Substitutions in a nanobody against a Pseudofrankia IS200-like transposase domain

The binder covers a largely helical surface of a transposase IS200-like domain-containing protein from unclassified Pseudofrankia, where nonpolar side chains lie among charged ones. All structures, and all gains, losses and ties in binding, are computed rather than measured.

Target: MAGGVWVLIGRADRLLAGSGRPETSVEDYRRVWAAFGRFCDRVGVVEPVPDHIAMFLIDDGADVRALTAWQRFKRRAVTCLFAIDETGVFPGPVRTKKQSGVPAQFAGEFGLRSA

Starting nanobody: QVQLVESGGGLVQAGGSLRLSCAASGLTSSNYAAGWFRQAPGKEREFVAAISSRGITVYADSVKGRFTISRDNSKNTQYLQMNSLKPEDTAVYYCAALELDPDDPDNFYLYWGQGTQVTVSS

In silico complex, binder last:
Amino acid sequence: MAGGVWVLIGRADRLLAGSGRPETSVEDYRRVWAAFGRFCDRVGVVEPVPDHIAMFLIDDGADVRALTAWQRFKRRAVTCLFAIDETGVFPGPVRTKKQSGVPAQFAGEFGLRSA
Amino acid sequence: QVQLVESGGGLVQAGGSLRLSCAASGLTSSNYAAGWFRQAPGKEREFVAAISSRGITVYADSVKGRFTISRDNSKNTQYLQMNSLKPEDTAVYYCAALELDPDDPDNFYLYWGQGTQVTVSS
Repeated sequence: MAGGVWVLIGRADRLLAGSGRPETSVEDYRRVWAAFGRFCDRVGVVEPVPDHIAMFLIDDGADVRALTAWQRFKRRAVTCLFAIDETGVFPGPVRTKKQSGVPAQFAGEFGLRSA
Repeated sequence: QVQLVESGGGLVQAGGSLRLSCAASGLTSSNYAAGWFRQAPGKEREFVAAISSRGITVYADSVKGRFTISRDNSKNTQYLQMNSLKPEDTAVYYCAALELDPDDPDNFYLYWGQGTQVTVSS
């Protein structure tokens, strides 16, 4: 799909490579973005909008009332695509909320895919 | 305050058709994913169908080809056309809306209707 989701994923991948994130995190982003792109292709989405994140998760079998840690990462990873589209930069790993006491153990969730 | 109001449930014979409607109020835009879930007695609530603000649809395998979801964004109303109904489609049907938090894209607001009973007799 020219000029659509795959072009955005390509731009995001370039920015991710320069972001300084660990290689395991980089691979997790790439895996999720590829899955999102394939979802968009299958359902006929060329230019996704934010509510397609919910559609992607539901299609993958998520209970949107009780997302798993991996599903929360999927949501975040696709949200990064929209942020890159709007701002031109890969969002930092720092949460924007004032209570940024995200437990350190949450960072390990990005390795769940290898299990 | 967001409210979802379902209508169109009832009793129908197997092989019949039924059309559900869900009107949303209190939403300021149509930028949300709309959908239907159902819950049969003794079972977990399960996904049925969803439609994006751009008209993109996703269906559970059990209803694909028989059910059609649609929406009218100007009225914030979604519809579920249910054809070729089977007794196993008997459930309380809940409409839902997932609205992305405009201030935190990592968060969704999830809204539910109160449910409408669909009963399919053999």

Numbering is sequential along each chain, not by an antibody scheme. The binder's CDR2 loop lies against target Asp51, His52 and Met55, while CDR3 reaches target Pro50, Ala54, Arg75 and Thr79. Framework residues meet target Ile58 and Arg65.

Trial 1. In this model, arginine in place of Tyr32 and threonine in place of Ala33, both in CDR1, appear to leave the binder far worse at binding. Both original residues graze target Asp51, and Ala33 also brushes target Ala54 and Met55. The variant has no reliable pose, and neither substitution can be singled out.

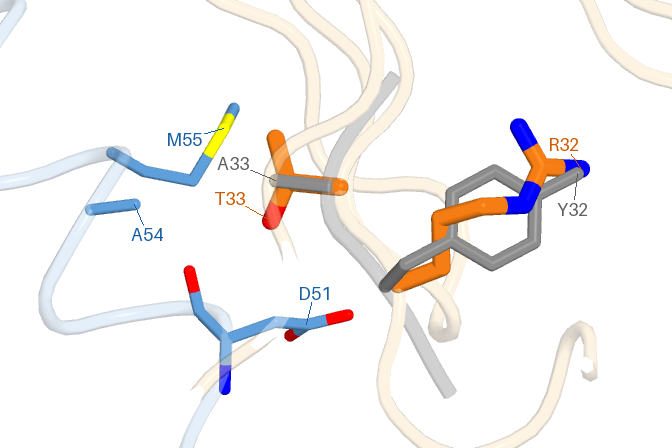
Arg32 and Thr33 with target Asp51, Ala54 and Met55, with old side chains gray, new ones orange and target residues blue. Each close-up shows one of several predicted models, with close polar atoms joined by dashes; only those that persist from model to model count as bonds in the text.

Trial 2. With glutamine in place of Leu100 in CDR3, the target is expected to be bound far less well than by the best design so far. Leucine rests on target Pro50, whereas the variant cannot be placed with confidence. A polar amide is presumably a poor partner for the nonpolar proline ring.

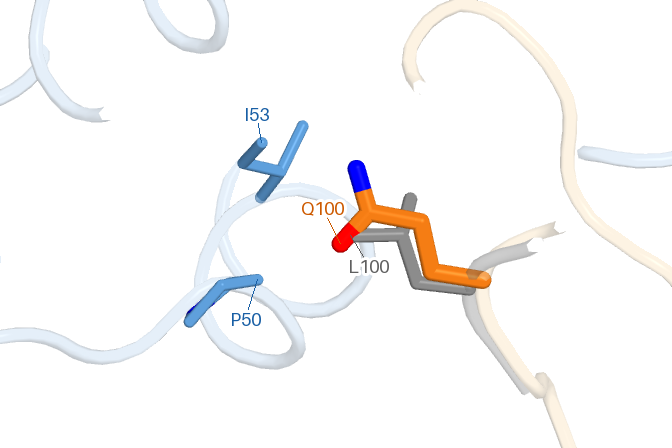
Glutamine in place of Leu100, with target Pro50 and Ile53.

Trial 3. The variant with lysine in place of Ile56 in CDR2 is predicted to bind much less strongly. Isoleucine nestles against target Val43, Val45 and His52, and no dependable pose emerges with lysine. The two valines offer nothing to offset a charge, which may explain the loss.

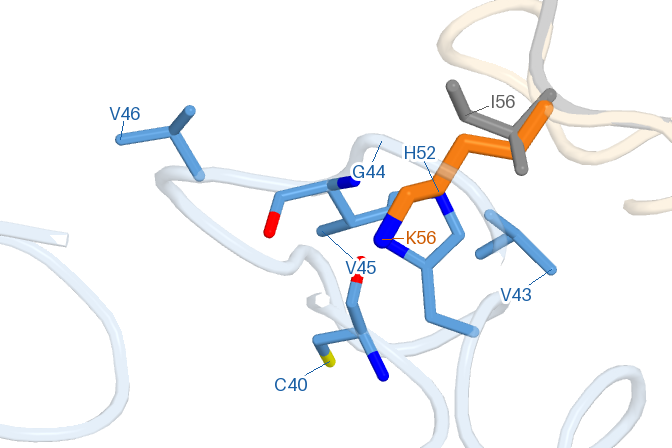
Lysine in place of Ile56, with target Val43, Val45 and His52.

Trial 4. Introducing leucine in place of Ala33 and glutamate in place of Leu100 sharply lowers the predicted affinity. The binder adopts a different pose, with Leu33 against target Ala54, Met55 and Ile58. Glu100 gives up target Pro50 and finds no lasting partner. That loss echoes trial 2, although either substitution could be responsible.

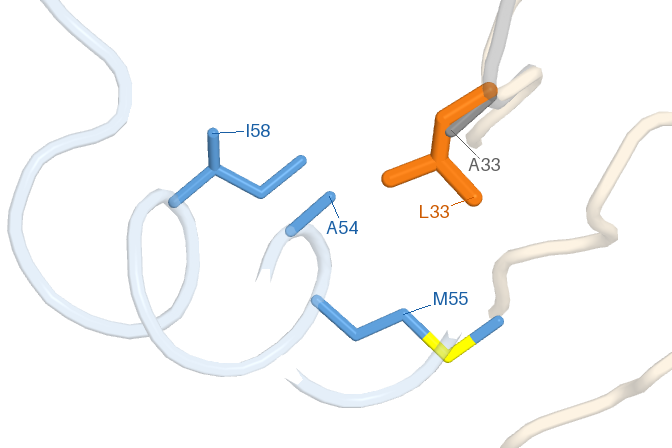
Leucine in place of Ala33, with target Ala54, Met55 and Ile58.

Trial 5. With arginine in place of Ser53 in CDR2, the computed verdict on binding is much worse. Serine hydrogen-bonds to target Asp51 through both backbone and side chain. Arginine could in principle pair with that aspartate, but the pose becomes uncertain, suggesting that an opposite charge cannot replace the short hydrogen bonds.

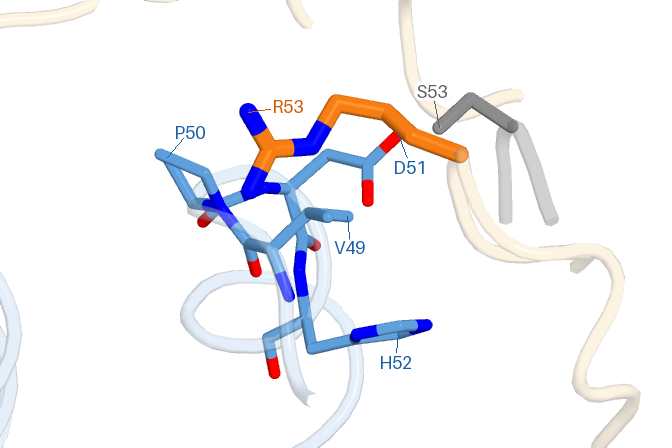
Arginine in place of Ser53, with target Val49, Pro50, Asp51 and His52.

Trial 6. Introducing methionine in place of Ala50 in CDR2 leaves the predicted affinity about unchanged. The longer side chain keeps alanine's contact with target Met55 and also reaches target Ile58. The pose shifts, bringing binder Ala33 against target Asp51. The added contacts yield no evident benefit, and the starting sequence remains the best design so far.

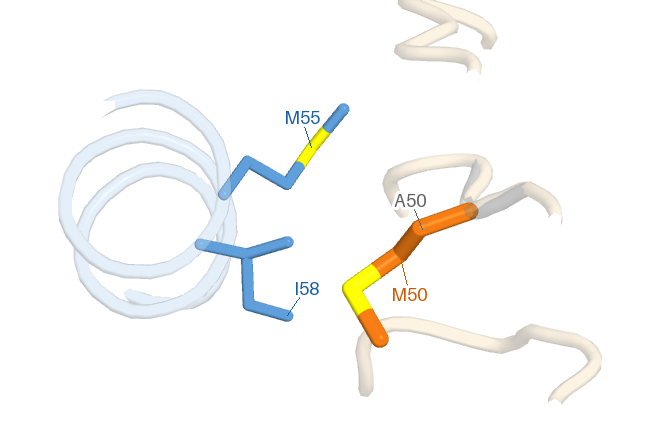
Methionine in place of Ala50, with target Met55 and Ile58.

Trial 7. In this model, phenylalanine in place of Leu98 in CDR3 appears to weaken binding. Leucine touches target Ala54 and Val64, while the ring keeps Val64 but trades Ala54 for target Ile58. The pose shifts, and binder Ala33 again meets target Asp51. The rigid ring may fit this nonpolar site less well than leucine.

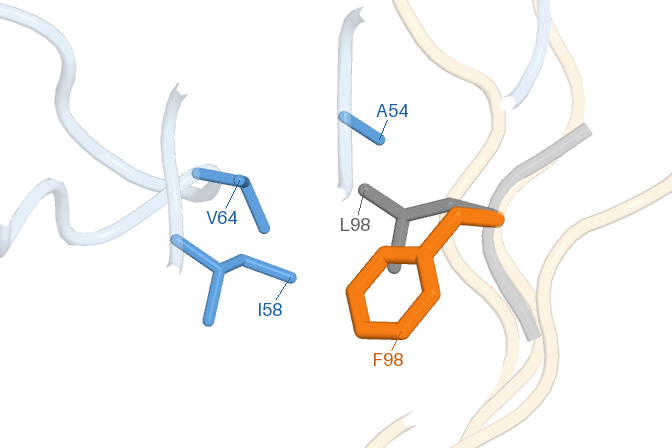
Phenylalanine in place of Leu98, with target Ala54, Ile58 and Val64.

Trial 8. With tryptophan in place of Ile56, the target is expected to be bound far less well than by the best design so far. Isoleucine's contacts with target Val43, Val45 and His52 give way to an unresolved pose. Taken with the lysine result, this suggests that the site needs a compact side chain as well as a nonpolar one.

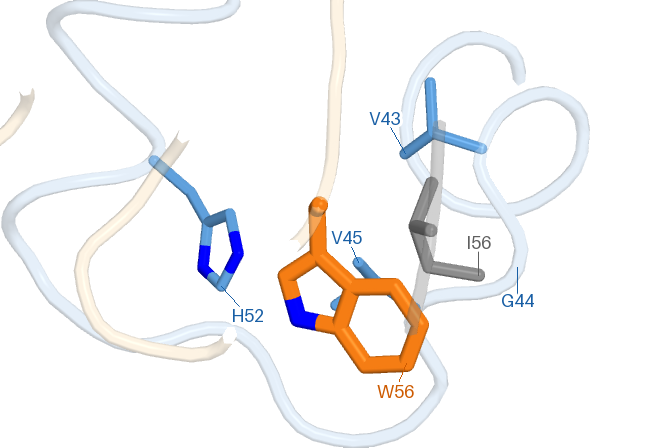
Tryptophan in place of Ile56, with target Val43, Gly44, Val45 and His52.

Trial 9. The variant with aspartate in place of Ser52 in CDR2 is predicted to bind much less strongly. Serine hydrogen-bonds to target His52 and lies against target Met55, whereas the variant has no trustworthy pose. A carboxylate may be hard to bury here, particularly near the like charge of target Asp51.

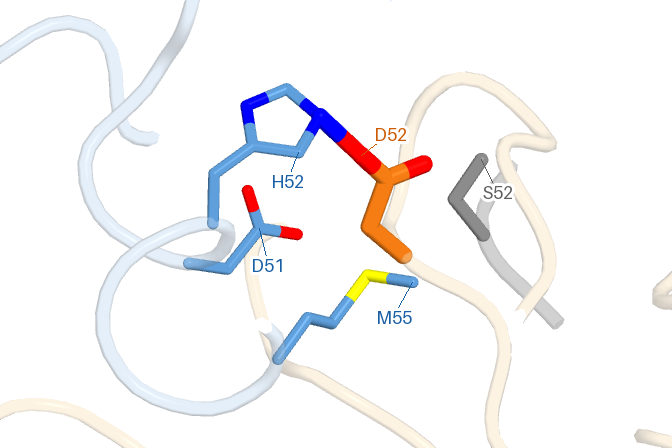
Aspartate in place of Ser52, with target Asp51, His52 and Met55.

Trial 10. Introducing histidine in place of Ser53 greatly lowers the predicted affinity. As with arginine, the binder cannot be positioned reliably. Histidine can donate a hydrogen bond, but its ring probably cannot reproduce serine's close approach to target Asp51.

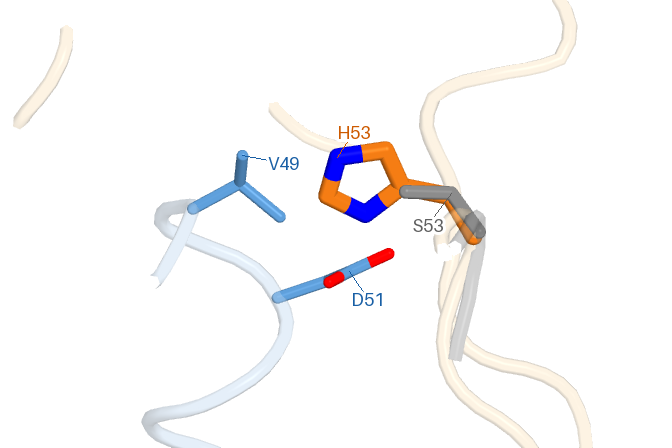
Histidine in place of Ser53, with target Val49 and Asp51.

Trial 11. With valine in place of Ala50, the computed verdict on binding is an improvement. Valine keeps the contact with target Met55, and a shift in pose brings binder Ile56 onto that methionine too. A short branched side chain may fill the space more snugly than alanine or the long, flexible methionine. Val50 is carried forward.

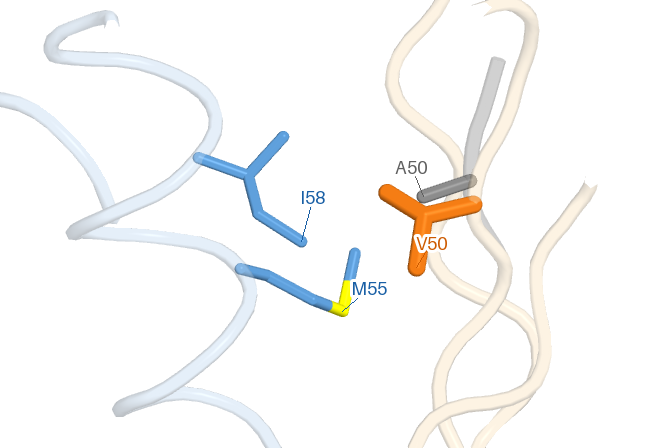
Valine in place of Ala50, with target Met55 and Ile58.

Trial 12. Introducing proline in place of Leu100 raises the predicted affinity further. Proline retains the contact with target Pro50 and adds one with target Asp51. Unlike glutamine or glutamate, it keeps the position nonpolar, and it may also stiffen CDR3. The best design so far now carries Val50 and Pro100.

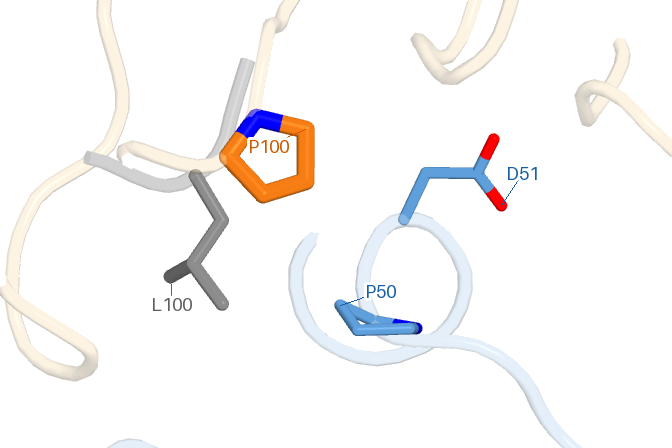
Proline in place of Leu100, with target Pro50 and Asp51.

Trial 13. In this model, alanine in place of Ser53 appears to leave the binder far worse at binding. The variant has no credible pose, although only the hydroxyl that bonds to target Asp51 has been removed. Bulk alone therefore cannot explain the losses at this position, and the hydroxyl itself seems to be needed.

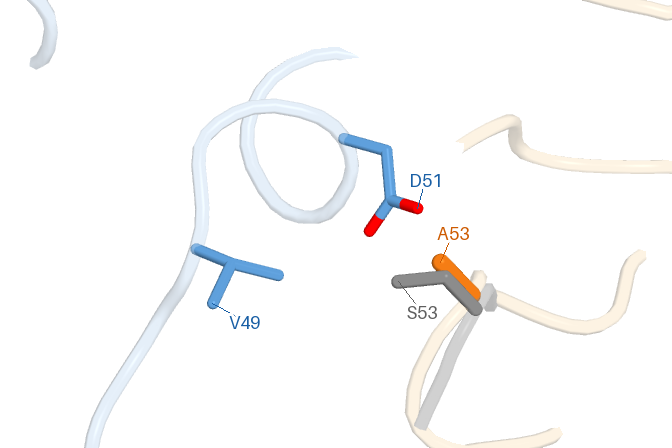
Alanine in place of Ser53, with target Val49 and Asp51.

Trial 14. With methionine in place of Val50 and tyrosine in place of Asp104 in CDR3, the target is expected to be bound less well than by the best design so far. Position 104 makes no persistent contact either way. Met50 touches target Met55 and adds Ile58, and as the pose shifts, binder Ala33 meets target Asp51 and binder Val58 meets target Met55. However, binder Ile56 leaves target Met55, binder Pro105 loses a backbone hydrogen bond to target Thr79, and binder Asp106 loses a salt bridge to target Arg76. The result fits valine's apparent advantage at position 50, though Tyr104 may contribute.

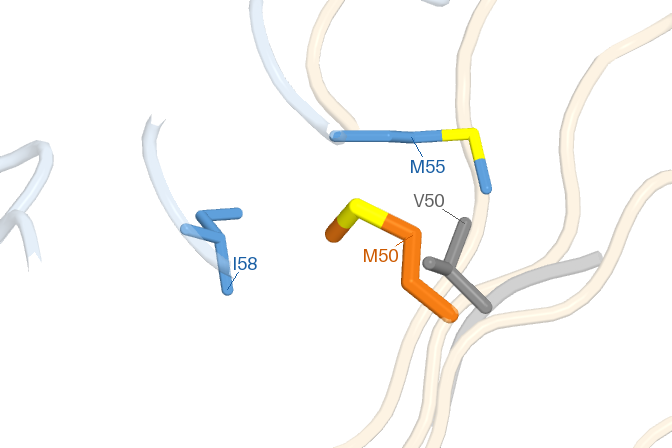
Methionine in place of Val50, with target Met55 and Ile58.

Trial 15. The variant with tyrosine in place of Ser53 and histidine in place of Asp106 in CDR3 is predicted to bind much less strongly, and its pose is undetermined. Besides the serine that bonds to target Asp51, it gives up an aspartate that forms a backbone hydrogen bond to target Arg75 and a salt bridge to target Arg76. Earlier results suggest that losing Ser53 could suffice, so the effect of His106 is unknown.

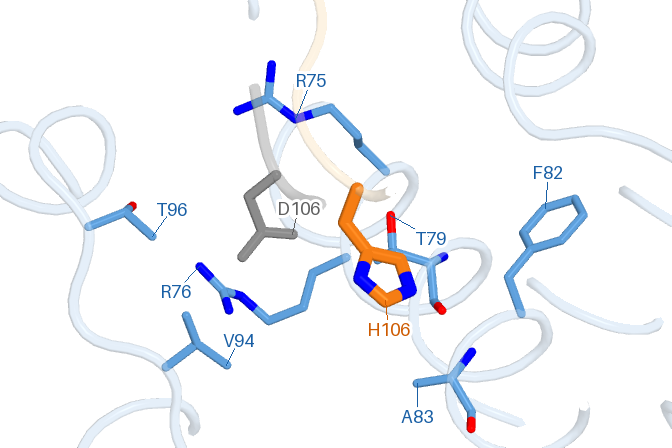
Histidine in place of Asp106, with target Arg75, Arg76 and Thr79.

Trial 16. Introducing isoleucine in place of Val58 in CDR2 and serine in place of Tyr109 in CDR3 raises the predicted affinity. Binder position 58 keeps target Phe39 and exchanges target Asp59 for Met55, a more natural partner for a hydrocarbon side chain. Position 109 has no stable target contact before or after. The nonpolar packing is a plausible cause, but the substitutions are not tested separately. Both are kept.

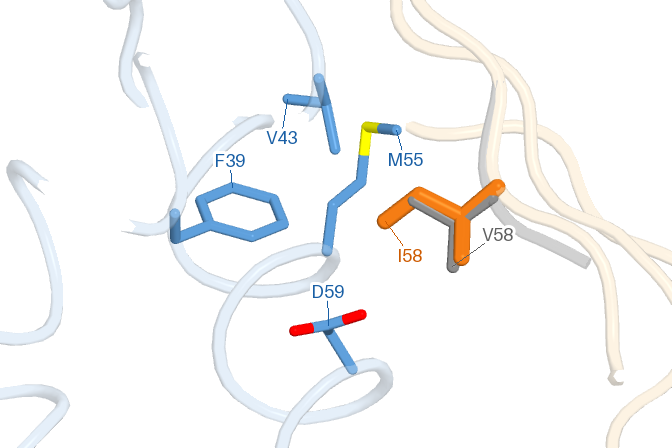
Isoleucine in place of Val58, with target Phe39, Val43, Met55 and Asp59.

The best design overall carries Val50, Ile58, Pro100 and Ser109. It is predicted to bind far better than the starting nanobody, and its interface is modelled with confidence.

Final nanobody: QVQLVESGGGLVQAGGSLRLSCAASGLTSSNYAAGWFRQAPGKEREFVAVISSRGITIYADSVKGRFTISRDNSKNTQYLQMNSLKPEDTAVYYCAALEPDPDDPDNFSLYWGQGTQVTVSS

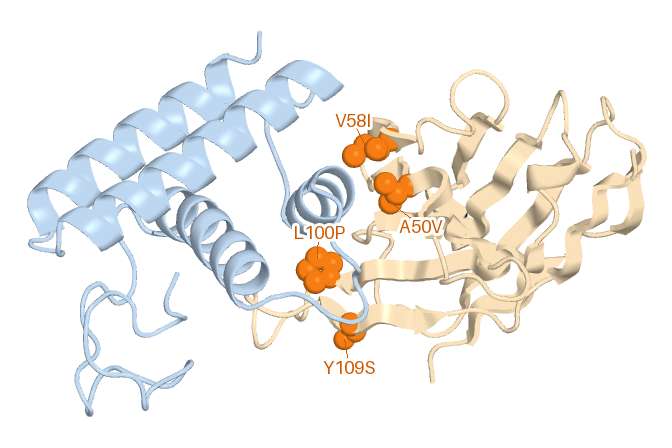
The whole final complex, with the target pale blue, the binder pale orange and side chains that differ from the start as orange spheres.

Against this target, the predictions favor small polar side chains beside a compact nonpolar cluster. Binder Ser53 and Ser52 supply hydrogen bonds to target Asp51 and His52. Binder Val50, Ile56 and Ile58 gather around target Met55, with Ile56 also covering target Val43 and Val45. In CDR3, the predictions prefer leucine at 98, against target Ala54 and Val64, and proline at 100, against target Pro50. Binder Asp106 pairs with target Arg76, and binder Phe108 lies on target Ile53, Ala54 and Arg75, though neither is tested alone.

The predictions argue against replacing binder Ser53, placing a negative charge at 52, a charge or large ring at 56, an aromatic at 98, or a polar side chain at 100. They favor close fit over extra reach, since larger side chains that touch more of the target do not necessarily improve modelled binding.